Scientist: The target is a RES domain-containing protein from Gammaproteobacteria, possibly just one domain of it.

Target sequence: MILYRLTKTKYLSTAWTGYGAKEAGGRWNSVGTSMVYVSETASLAMLETLVHLHAAQILDYYTLMRIDVPEDQIQSADMDELPDNWAAEEAPPDLAVYGDAWIFTKGSIALRVPSALSPVEYNYLLNPEHPDFYGIIQMAEIIPFQFDSRLKPDRK

Starting minibinder, 64 residues: MSEKSIYYVVKWLQVSSPGASYEELRKKVERYKYFVQTPEDAERIVDLAYNYTPEEVEEALERQ

Where is the site?

Colleague: Mostly on the target's helical stretch from D94 to T105, with Q75, D78 and E81 alongside. The binder meets it with its first two helices and the loop after them. Every structure and binding effect here is inferred by computation, not observed.

Scientist: Would the binder replacements K4→W/R31→E hurt how it sticks?

Colleague: Yes, they're predicted to hurt badly, leaving no reliable bound arrangement. K4 lies against target F104, and R31 forms a salt bridge with target D78. Glutamate would plausibly turn that attraction into repulsion, though tryptophan's bulk may also matter.

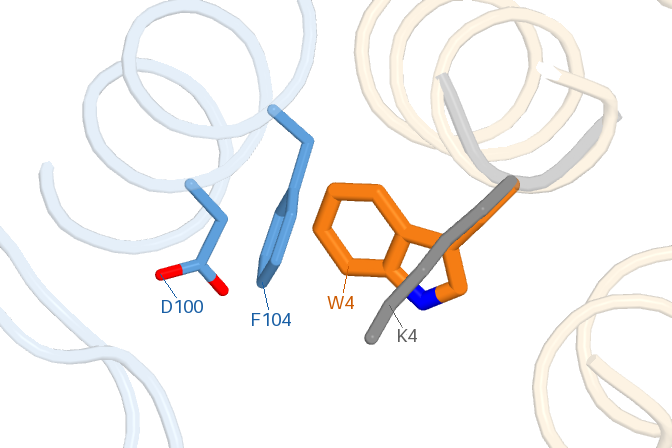
K4→W overlaid on the starting pose near D100 and F104, with the old side chain gray, the new one orange and target residues blue. Here and below, any dashes link polar atoms that lie close in one sampled model; the text goes by what most predictions agree on, which may be fewer bonds.

Scientist: Does K4→W/V9→L push affinity up or down?

Colleague: Sharply down in the prediction, with no dependable placement. V9 only grazes target A101 and T105, and leucine might crowd it. Both candidates carry K4→W, making it suspect, but it never appears alone.

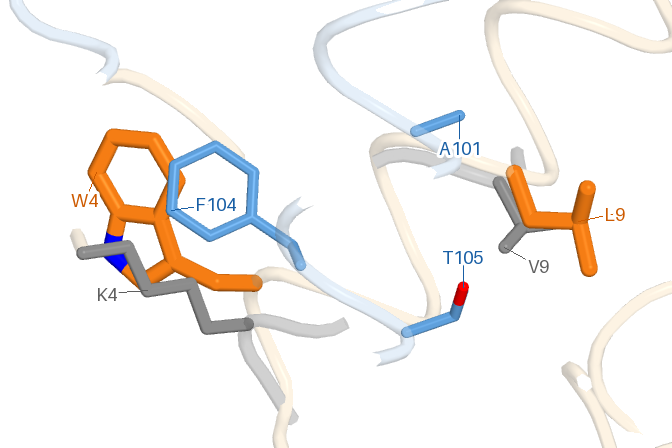
V9→L and K4→W near target A101, F104 and T105.

Scientist: Suppose we introduce Y34→I/V46→A. What happens?

Colleague: Predicted binding increases greatly, making this the current lead. Loop residue Y34 touches target Q75 and hydrogen-bonds to Y98; isoleucine simply rests against both. Position 46, in the third helix, has no lasting target contact either way, and R31 loses its bridge to D78. These contacts don't explain the gain.

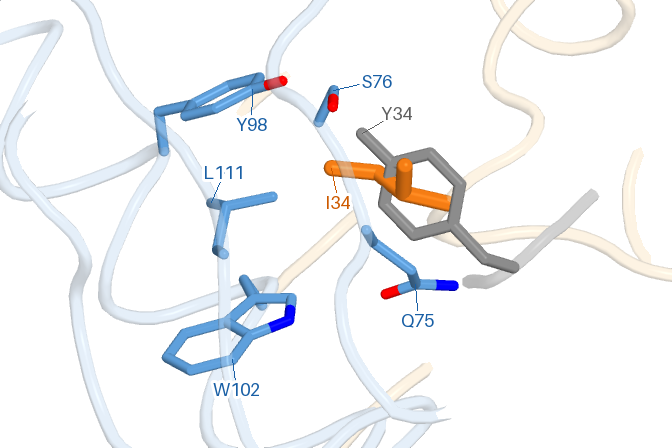
Y34→I near target Q75, Y98 and W102.

Scientist: Is binding diminished with V9→A/R31→K?

Colleague: Yes, heavily, and the model finds no convincing complex. In the current lead, V9 merely brushes target A101 and T105, and R31 brushes E81. Lysine keeps the charge, so the contacts leave this loss unexplained.

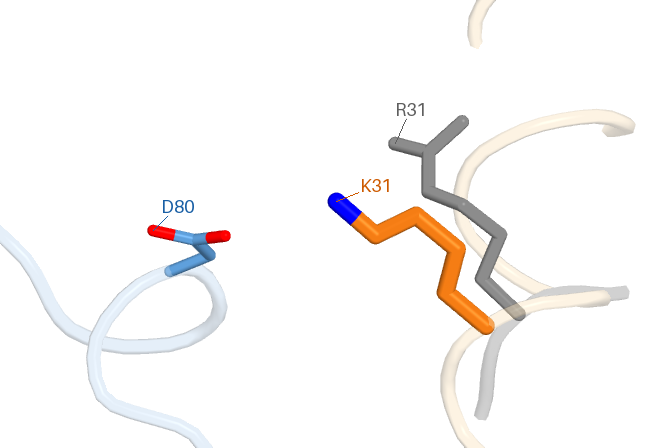
R31→K near target D80.

Scientist: Would V15→K/F35→Y bind any differently from the current lead?

Colleague: Yes, far more weakly by prediction, with its placement uncertain. V15 sits against target D94 and V97, and F35 against Y98, A101 and W102. Adding a charge or a hydroxyl could spoil these largely nonpolar contacts.

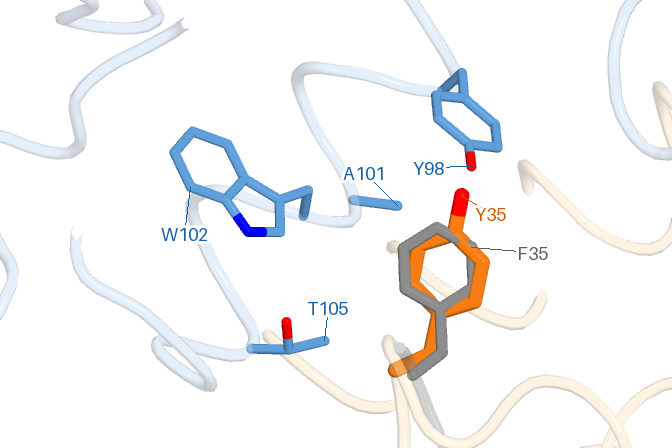
F35→Y near target Y98, A101, W102 and T105.

Scientist: Would Y32→E/I34→F hurt?

Colleague: Yes, it's expected to. Y32 leans on target E81, whereas glutamate brings negative charge close to both D78 and E81. F34 keeps Q75 and Y98 and also reaches W102 and L111. Repulsion may outweigh that extra packing, or the packing may itself be unhelpful.

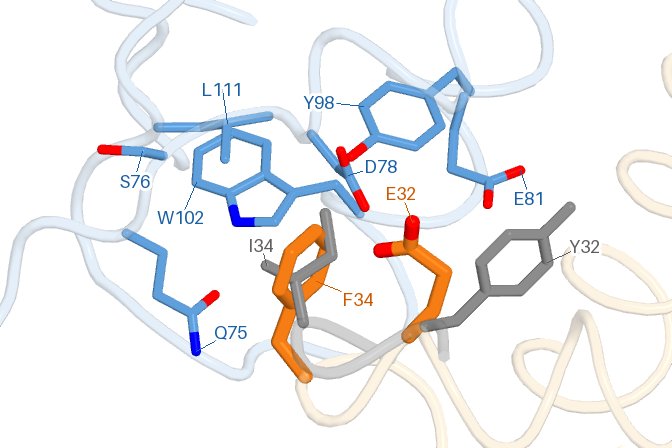
Y32→E and I34→F near target D78, E81, Y98, W102 and L111.

Scientist: What's your opinion on W12→M/I34→Y, up or down?

Colleague: Neither, the prediction suggests, so the current lead stays. Methionine keeps W12's contacts with target V97 and Y98 and adds A101. Tyrosine keeps Q75 but trades Y98 for S76, hydrogen-bonding to its backbone, while binder K33 gains a backbone hydrogen bond to E81. Isoleucine at 34 therefore seems dispensable, at least in this pairing.

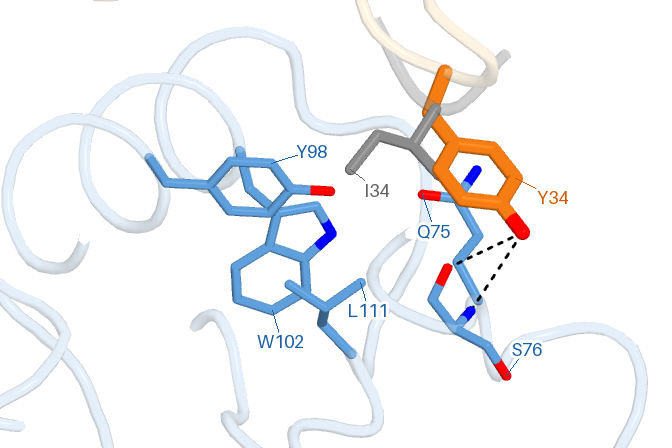
I34→Y near target Q75, S76 and Y98.

Scientist: And if we introduce S2→M/I34→L?

Colleague: Computed binding decreases steeply. Position 2 loses its faint touch on target F104, while leucine adds W102 and L111 to isoleucine's contacts. Binder S5 gains F104, but V15 loses V97. Perhaps the binder shifts; as with phenylalanine, reaching further from 34 brings no evident reward.

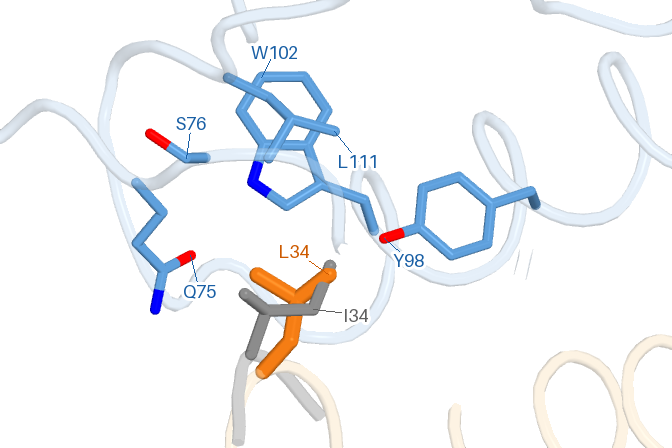
I34→L near target Q75, Y98, W102 and L111.

Scientist: Does I34→P/F35→Y diminish binding?

Colleague: Yes, severely in the model, with no trustworthy pose. Proline could distort the loop that holds I34 against target Q75 and Y98, and F35 against Y98, A101 and W102. F35→Y has now accompanied two large losses, though always with another replacement.

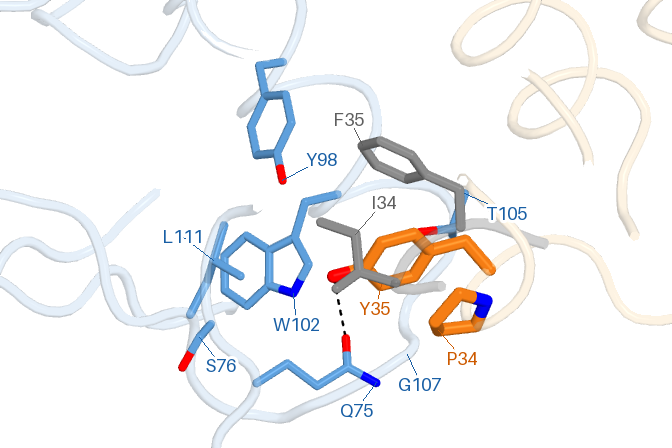
I34→P and F35→Y near target Q75, Y98, W102 and T105.

Scientist: Would V15→N/S16→Y behave any differently?

Colleague: Yes, it should bind much more weakly, and no clear arrangement emerges. Asparagine puts a polar group where V15 meets target D94 and V97. S16 only skims D94, and tyrosine may be too large there.

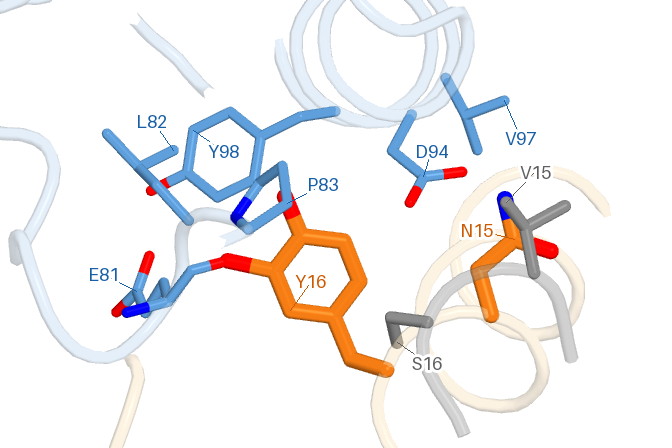
V15→N and S16→Y near target D94, V97 and Y98.

Scientist: Would S5→A/L61→I hurt?

Colleague: No, it should actually help, and it becomes the current lead. S5 contacts target T105, while alanine contacts F104 too. Being small, nonpolar and helix-friendly, alanine plausibly fits well. Position 61, in the fourth helix, stays off the interface, but an indirect contribution remains possible.

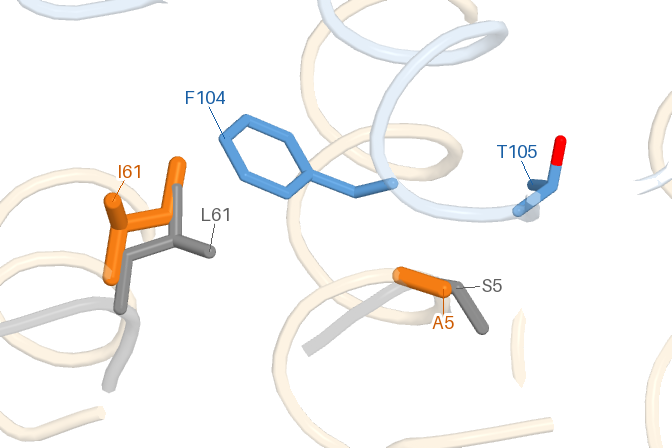
S5→A near target F104 and T105.

Scientist: Which way does A5→M/K11→L move affinity?

Colleague: Far down, as computed, with no settled complex. Methionine may overfill A5's place against target F104 and T105. K11 lies along V97, and leucine removes both its reach and its charge.

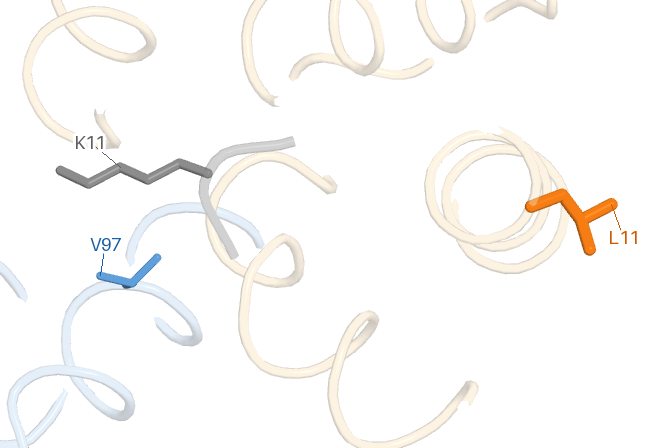
K11→L overlaid on the earlier design's pose near target V97.

Scientist: What happens with K11→V/F35→M?

Colleague: Predicted binding drops sharply, and the pose is unresolved. Valine shortens the side chain meeting target V97. Methionine removes the flat ring that fits against Y98, A101, W102 and T105. Either could be costly.

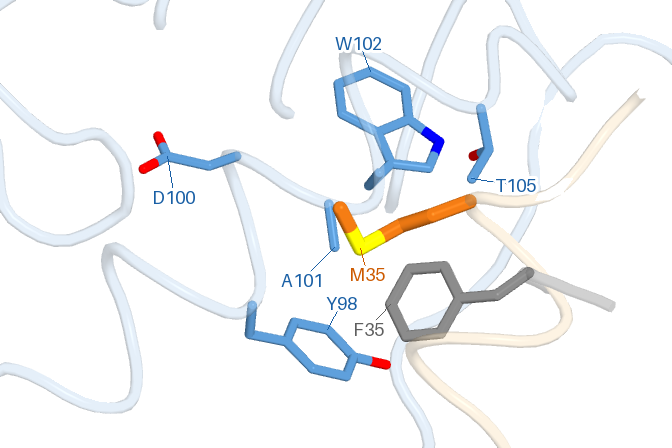
F35→M overlaid on the earlier design's pose near target Y98, A101, W102 and T105.

Scientist: Is binding diminished in Y8→H/K11→V?

Colleague: Yes, greatly, the prediction says, again without a reliable placement. Y8 covers target D100, A101 and F104, which the smaller histidine may do poorly. Every candidate replacing K11 beside V97 has fared badly, but each changes something else too.

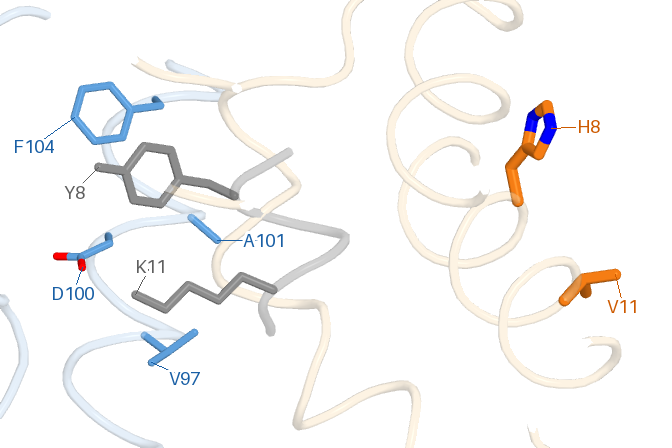
Y8→H and K11→V overlaid on the earlier design's pose near target V97, D100, A101 and F104.

Scientist: Would K4→R/V15→L bind differently from the current lead?

Colleague: No, essentially the same by prediction, so it isn't kept. Arginine still lies against target F104, leucine still meets D94 and V97, and binder I34 picks up L111. Preserving each side chain's character probably explains the tolerance.

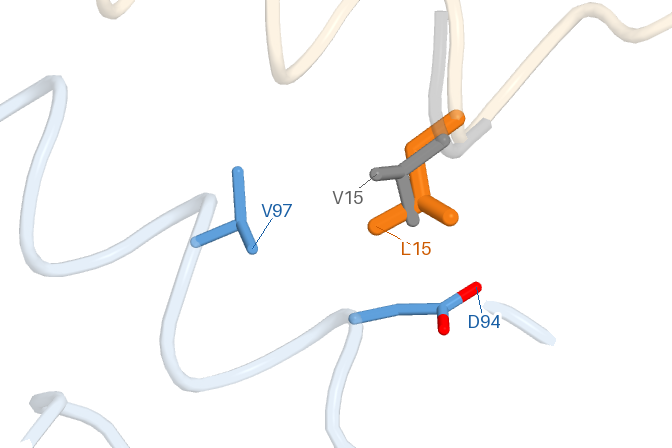
V15→L near target D94 and V97.

Scientist: Would S2→D/Y32→H hurt?

Colleague: No, it's predicted to help, and it becomes the current lead. Histidine keeps tyrosine's contact with target E81 and adds packing and a hydrogen bond with Y98, which binder I34 stops touching. D2 loses serine's slight contact with F104, though aspartate can stabilize the start of a helix. The new hydrogen bond is a plausible contributor, but the replacements aren't separated.

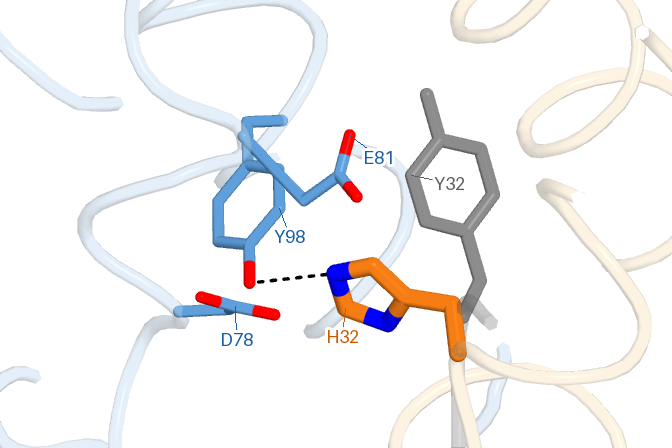
Y32→H near target D78, E81 and Y98.

Scientist: Which design is best overall?

Colleague: That one, carrying S2→D/S5→A/Y32→H/Y34→I/V46→A/L61→I. It is predicted to bind far better than the start, with a confidently modelled interface.

Final sequence: MDEKAIYYVVKWLQVSSPGASYEELRKKVERHKIFVQTPEDAERIADLAYNYTPEEVEEAIERQ

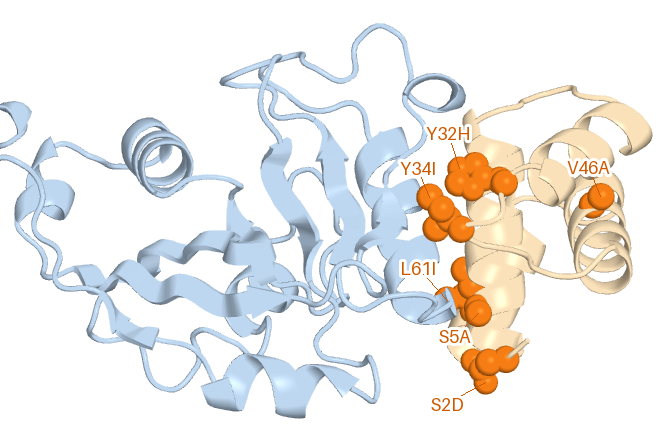
The final complex, with the target pale blue, the binder pale orange and side chains that differ from the start as orange spheres.

Scientist: So what does this target want from a binder?

Colleague: The predictions favor close packing along its helix. On the binder, that means long, positive K4 or arginine and small A5 by target F104, aromatic Y8 over D100, A101 and F104, and K11 along V97. Position 12 takes tryptophan or methionine against Y98, and 15 takes valine or leucine by D94 and V97.

In the loop, they favor F35 against target Y98, A101, W102 and T105, H32 hydrogen-bonding to Y98, and isoleucine or tyrosine at 34 by Q75. Binder K28 and R31 supply positive charge, both bridging to target E81 in the final model.

They disfavor acidic residues facing target D78 and E81, tryptophan at 4, a larger side chain at 5, polar ones at 15, leucine, phenylalanine or proline at 34, and replacing V9, K11 or F35. Since all replacements come in pairs, each single-position preference remains an inference.